Q: What is the target, and where does the binder sit?

A: It is a eukaryotic translation initiation factor 4 gamma 1-like protein from Bilateria, possibly a single domain. The site is helical, with a hydrophobic patch beside basic side chains. Every structure and binding effect here is a model's prediction, not an experimental finding.

Q: The binder is a nanobody, numbered sequentially along its chain, and these are the sequences.

Target: MCLCVQANLDEQQMSSNMLVRALMTCICQSAIIYETPNKVDAAKISKRAKVLQKYLSDDKKELQALYALQALMVELEQPANLLRMFFDSLYDEDVIKEEAFYKWESSKDPAEQQGKGVALKSVTAFFTWLREAEDEDESDNS

Starting nanobody, the current lead: QVQLQESGGGLVQAGGSLRLSCAASGNIDSDEFMGWYRQAPGKEREFVAAILSSKTLVYADSVKGRFTISRDNAKNTVYLQMNSLKPEDTAVYYCASLDYDYWGQGTQVTVSS

Co-folded model of the target and the binder:
Amino acid sequence: MCLCVQANLDEQQMSSNMLVRALMTCICQSAIIYETPNKVDAAKISKRAKVLQKYLSDDKKELQALYALQALMVELEQPANLLRMFFDSLYDEDVIKEEAFYKWESSKDPAEQQGKGVALKSVTAFFTWLREAEDEDESDNS
Amino acid sequence: QVQLQESGGGLVQAGGSLRLSCAASGNIDSDEFMGWYRQAPGKEREFVAAILSSKTLVYADSVKGRFTISRDNAKNTVYLQMNSLKPEDTAVYYCASLDYDYWGQGTQVTVSS
Repeated sequence: MCLCVQANLDEQQMSSNMLVRALMTCICQSAIIYETPNKVDAAKISKRAKVLQKYLSDDKKELQALYALQALMVELEQPANLLRMFFDSLYDEDVIKEEAFYKWESSKDPAEQQGKGVALKSVTAFFTWLREAEDEDESDNS
Repeated sequence: QVQLQESGGGLVQAGGSLRLSCAASGNIDSDEFMGWYRQAPGKEREFVAAILSSKTLVYADSVKGRFTISRDNAKNTVYLQMNSLKPEDTAVYYCASLDYDYWGQGTQVTVSS
């Protein structure tokens, strides 16, 4: 069996973790409305949803993007409700799927622990909602 | 409709420098995500560098510290300054718009030992 099957990693050169993290950070920073409280301009997320979907090509890349967003919250000193608003928008635009959100929630990666505890607390309502939405879809309220 | 045109390629000795230019025409925003890719013979096209904003520059590990991406919005042009060139940098270099998946025709860079 030849190793050319593993050579399919060359398409991954266009979607490196470095680029994925930079894309998420740049797009999310541009979408912040600096008011009291801070808000997310969902239209700016929607405008870039296709480029995000393209480069977040699997759940591993989606997880890298969530780590970038976690790091952004640390840089901004954990603005109230901001991370939850980003999670809402990213879920609604199908940029980040529930599997990746759950992987981020449970991740123990020692390199990505800075700000994780505060971030987890800030998105408790999002995960409660996400679990409830999945139950409703599965149960089919017909 | 957008057209991208690369220039500045050529033959250079190892250790030398080249500056590639990518002129954009048509309806490209000054904040368009732009990048450089390269393709050596028999290899897949690989990422080199991207400019996402004035403060967000991304480089492949193989070129970090040697290549610098920049943008002149007044000229609607993106540059790739390539220093300390190695034979391994020999490739066709492509300018790309990441937002719209537009690509230029490519410019050949050949680094001789």

For the first round, what is expected of leucine in place of the binder's Phe33, in CDR1?

A: Binding is likely far weaker. Phe33 rests against target Leu23, Cys26, Ile27 and Arg48, whereas the variant has no reliable pose. Leucine is probably too small to span that surface.

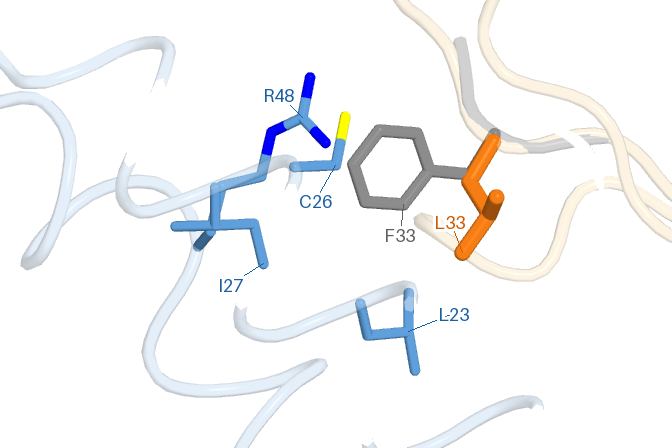
Leucine in place of Phe33, overlaid on the earlier pose near target Leu23, Cys26, Ile27 and Arg48, with old side chain gray, new orange and target blue. The close-ups each come from a single predicted structure, whose polar contacts are dashed; some don't hold up in repeat predictions, and the text doesn't count them.

Q: True or false: alanine in place of Val58, in CDR2, weakens binding.

A: True, as predicted. Valine covers target Met18 and Leu19, while alanine only grazes Ala22. The binder shifts, bringing its Leu57 against Cys26 but pulling Phe33 off Cys26, Ile27 and Arg48. Valine's bulk seems to help seat it.

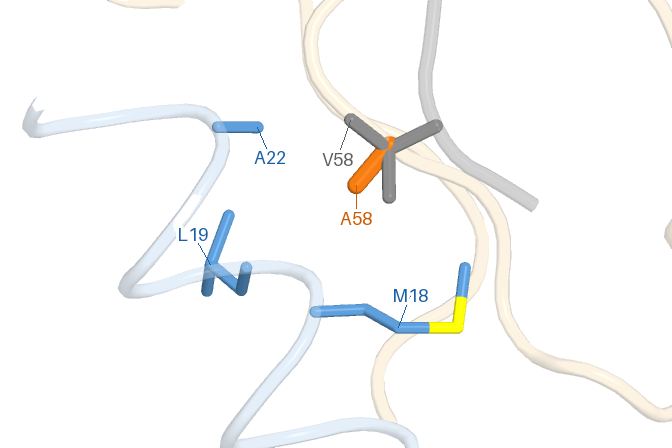
Alanine in place of Val58, with target Met18, Leu19 and Ala22.

Q: Leucine in place of both Asp31 and Phe33, in CDR1: better, worse or equivalent?

A: Worse, by prediction. Asp31's salt bridge to target Arg48 disappears, and Leu31 finds no steady partner. Leu33 keeps Leu23 and Ile27 but misses Cys26 and Arg48. The contacts don't explain why this fares less badly than Leu33 alone.

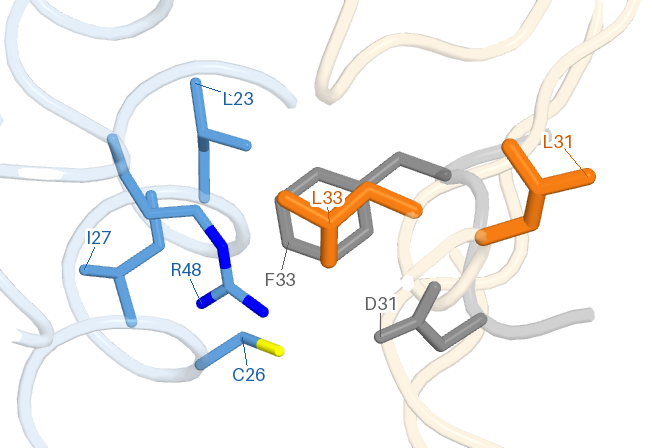
Leucine in place of Asp31 and Phe33, with target Leu23, Cys26, Ile27 and Arg48.

Q: Would leucine in place of both Asp31 and CDR2's Ser53 be worth keeping?

A: No, predicted binding falls sharply, and no pose is dependable. Asp31 can no longer pair with target Arg48, and leucine may be too bulky where serine just brushes Cys26. Their effects can't be separated.

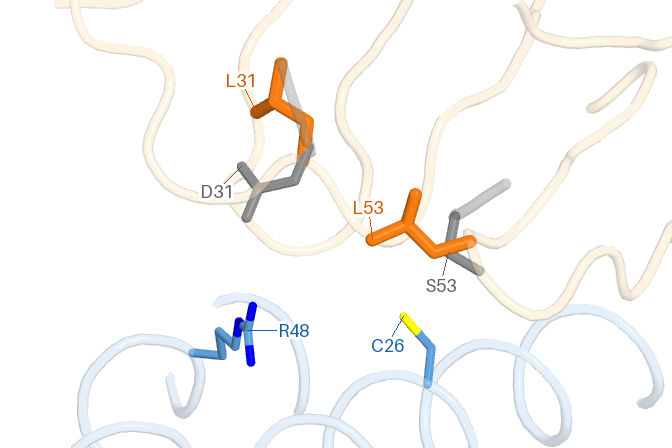
Leucine in place of Asp31 and Ser53, with target Cys26 and Arg48.

Q: What is expected of valine in place of Leu52, in CDR2, with methionine in place of Leu98, in CDR3?

A: Likely weaker binding. Leu52 sits snugly on target Ala22, Leu23 and Cys26, which the shorter valine hardly reaches. Met98 keeps leucine's contacts with Leu19 and Tyr55 and adds Leu23, but the binder's Val58 loses Leu19. Looser CDR2 packing is a plausible cause.

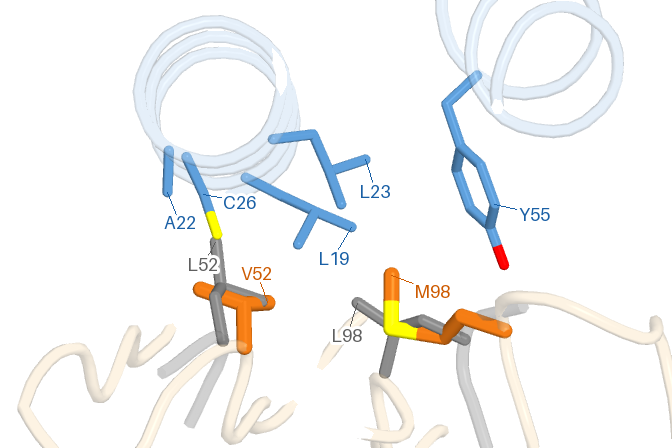
Valine in place of Leu52 and methionine in place of Leu98, with target Leu19, Ala22, Leu23, Cys26 and Tyr55.

Q: True or false: tyrosine in place of both Phe33 and Leu52 weakens binding.

A: True, and the predicted loss is large, with no credible pose. Both original residues lie on target Leu23 and Cys26, where added bulk and hydroxyl groups may be hard to bury.

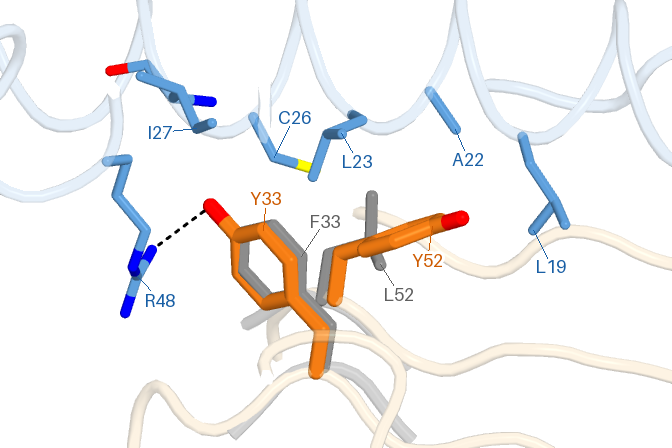
Tyrosine in place of Phe33 and Leu52, with target Leu19, Ala22, Leu23, Cys26, Ile27 and Arg48.

Q: How does tryptophan in place of Asp31 rate?

A: About equivalent in predicted binding, so the current lead stays. Tryptophan makes no lasting contact, but the binder's Glu32 takes over the salt bridge to target Arg48, and its Ser62 gains hydrogen bonds to target Glu11. These may offset the loss.

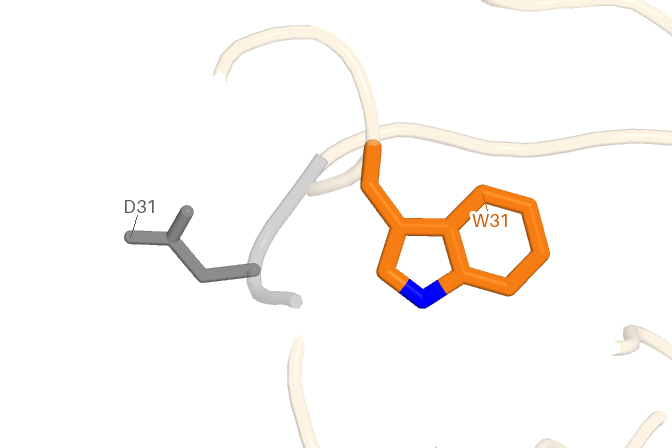
Tryptophan in place of Asp31, with the old binder overlaid on the new pose and no target residue close enough to draw.

Q: Would methionine in place of Thr56, in CDR2, with asparagine in place of Tyr100, in CDR3, be worth keeping?

A: Yes, predicted binding improves, and both enter the current lead. Threonine only skims target Ala22, while the longer, nonpolar methionine lies against Thr25 and Cys26. The binder's Asp31 also gains a salt bridge to Lys47. Position 100 has no steady contact either way, so the new packing may be responsible, though neither edit is tried alone.

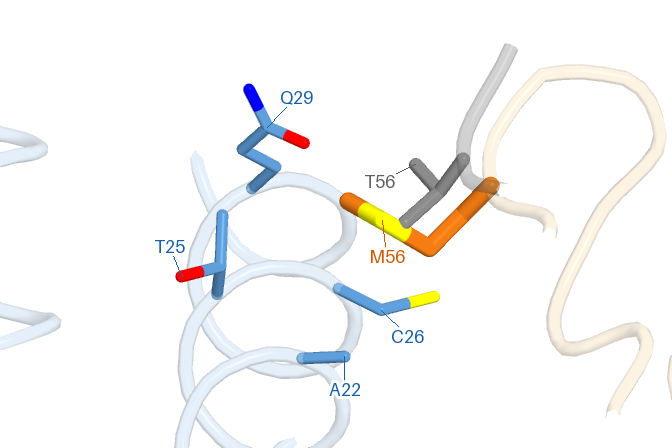
Methionine in place of Thr56, with target Ala22, Thr25, Cys26 and Gln29.

Q: What is the outlook for aspartate in place of both Glu32, in CDR1, and Ser53?

A: Binding is likely impaired. Glu32 only brushes target Arg48, whereas Asp32 pairs with Lys47; position 53 loses its light touch on Cys26. The pose moves, adding a salt bridge from binder Asp29 to Lys47 and a hydrogen bond from binder Tyr37 to Tyr55. But Asp31 and Phe33 leave Arg48, and Leu52 trades Ala22 for Arg48. The new polar contacts apparently don't repay the disruption.

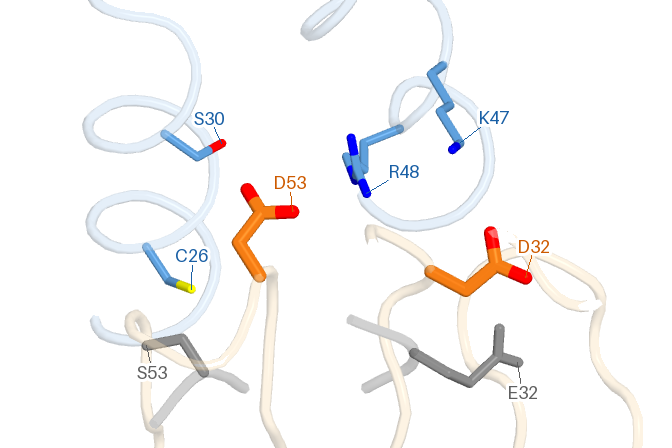
Aspartate in place of Glu32 and Ser53, with target Cys26, Ser30, Lys47 and Arg48.

Q: True or false: glutamate in place of Asp99, in CDR3, weakens binding.

A: False, it is predicted to bind more strongly and joins the current lead. Aspartate lies against target Arg48 and forms a salt bridge with it. Glutamate keeps the bridge and packs against Val51 instead, probably thanks to its extra methylene. The gain comes despite binder Asp31 losing Lys47.

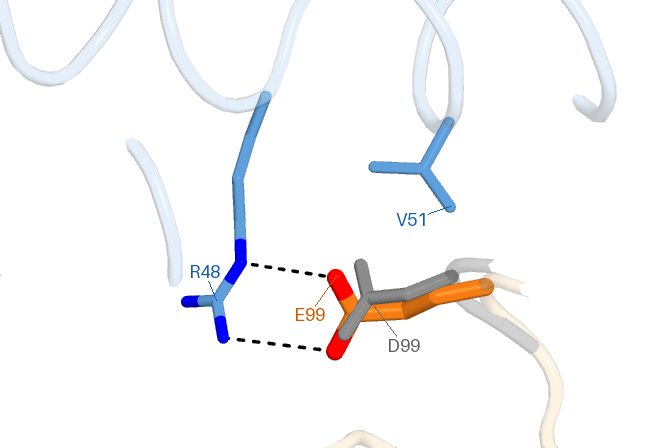
Glutamate in place of Asp99, with target Arg48 and Val51.

Q: Arginine in place of Glu32, with leucine in place of Phe33: better, worse or equivalent?

A: Far worse in the prediction, with no trustworthy pose. Glu32 has no steady contact to lose, though arginine might be repelled by target Lys47 and Arg48. Removing the Phe33 ring could suffice to explain this.

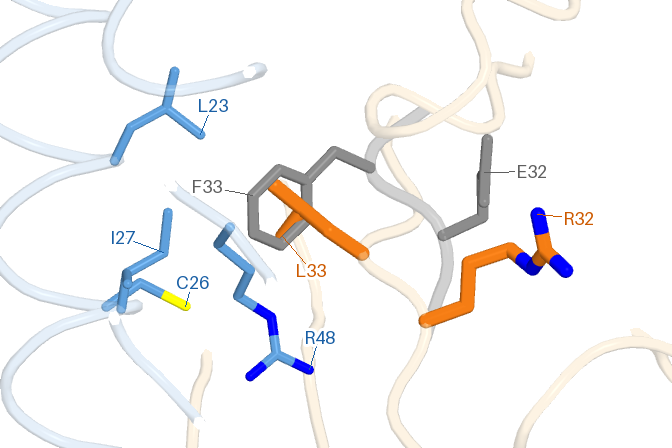
Arginine in place of Glu32 and leucine in place of Phe33, with target Leu23, Cys26, Ile27 and Arg48.

Q: Is aspartate in place of the binder's Ser30, in CDR1, with leucine in place of Phe33, worth adopting?

A: No, computed binding drops steeply. Neither residue at position 30 engages the target, and Leu33 retains only Leu23. The binder slides: Asp31 reaches Lys47, Val58 reaches Ala22, and Met56 exchanges Ala22 for the target's Ser30. Leu52 leaves Ala22 and Leu23, suggesting that the ring helps hold its neighbors in position.

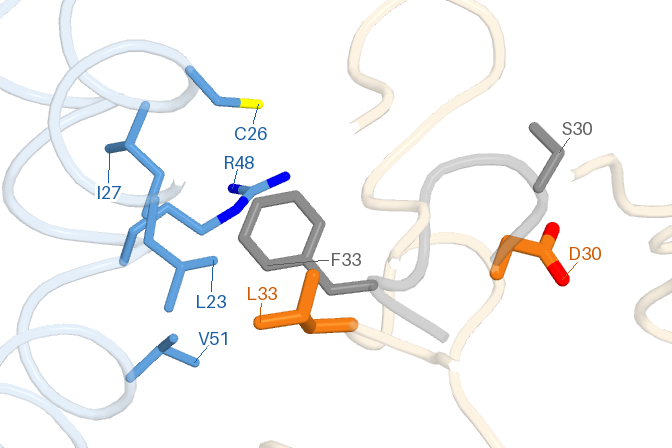
Aspartate in place of Ser30 and leucine in place of Phe33, with target Leu23, Cys26, Ile27, Arg48 and Val51.

Q: What is expected of histidine in place of Tyr59, in CDR2, with threonine in place of Leu98?

A: Likely much weaker binding, and the pose is uncertain. Tyr59 merely grazes target Met18, while Leu98 spans Leu19 and Tyr55. Small, polar threonine seems ill suited to that job, though histidine may contribute.

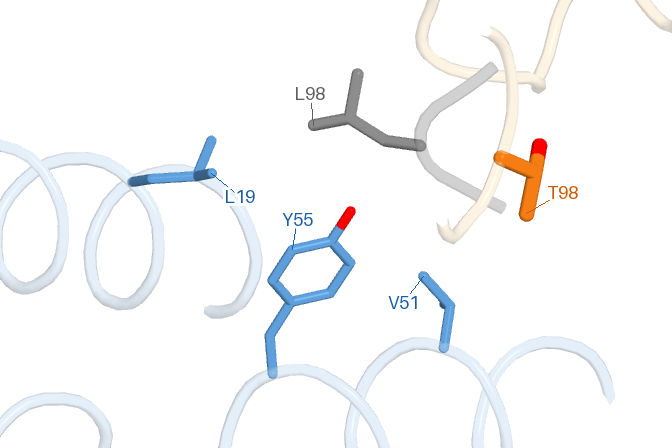
Threonine in place of Leu98, overlaid on the earlier pose near target Leu19, Val51 and Tyr55.

Q: True or false: leucine in place of Phe33, with isoleucine in place of Leu98, weakens binding.

A: True, greatly so by prediction, and no convincing pose emerges. The edits disturb packing on both target Leu23 and Leu19, but Leu33 is so damaging alone that this says little about isoleucine.

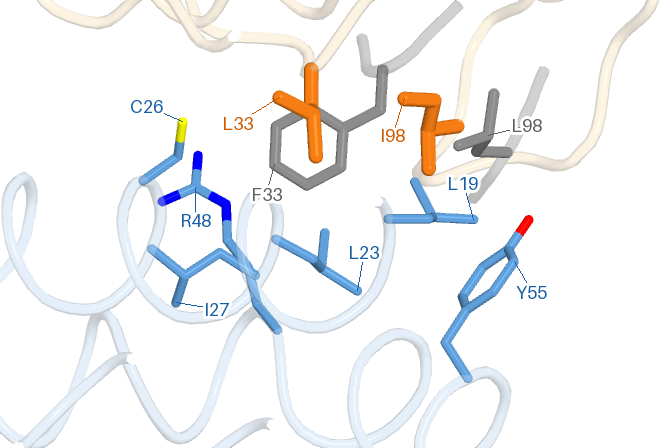
Leucine in place of Phe33 and isoleucine in place of Leu98, with target Leu19, Leu23, Cys26, Ile27, Arg48 and Tyr55.

Q: How does isoleucine in place of both CDR1's Met34 and Leu98 rate?

A: As a worse binder, computationally. Ile98 keeps target Tyr55 but loses Leu19, perhaps because it branches nearer the backbone. Position 34 makes no steady contact before or after, though an internal effect remains possible.

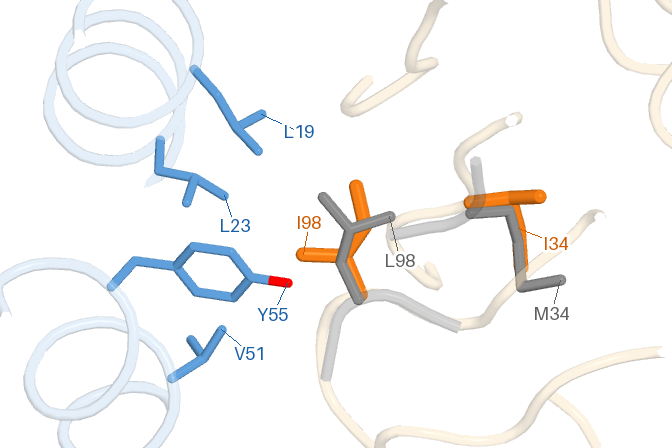
Isoleucine in place of Met34 and Leu98, with target Leu19, Leu23, Val51 and Tyr55.

Q: Which design comes out best?

A: The one carrying Met56, Glu99 and Asn100. It is predicted to bind far better than the start, with moderate confidence in its interface, where Met56 now rests on target Ala22 and Thr25.

Final nanobody: QVQLQESGGGLVQAGGSLRLSCAASGNIDSDEFMGWYRQAPGKEREFVAAILSSKMLVYADSVKGRFTISRDNAKNTVYLQMNSLKPEDTAVYYCASLENDYWGQGTQVTVSS

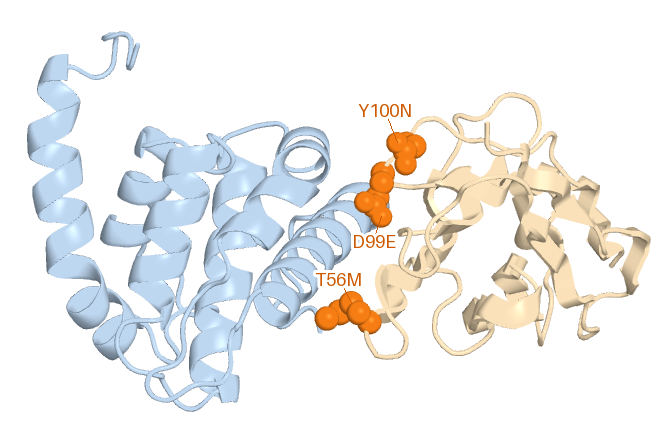
The final complex, target pale blue and binder pale orange, with side chains that differ from the start as orange spheres.

Q: What does this target want from a binder?

A: The predictions favor closely fitted hydrophobic side chains: Phe33 over target Leu23, Cys26 and Ile27, Leu52 over Ala22 and Leu23, Val58 over Met18 and Leu19, and Leu98 between Leu19 and Tyr55. The binder's framework Phe47, never varied, also covers Leu19, and Met56 appears to extend the patch. Target Arg48 suits acidic partners, with glutamate preferred to aspartate at binder position 99, while Asp31 looks replaceable when a neighbor takes over.

They disfavor shrinking Phe33 or Val58 and, on evidence from paired edits, reshaping Leu52 or Leu98, putting polar groups into the hydrophobic patch, or adding charge pairs at the expense of packing.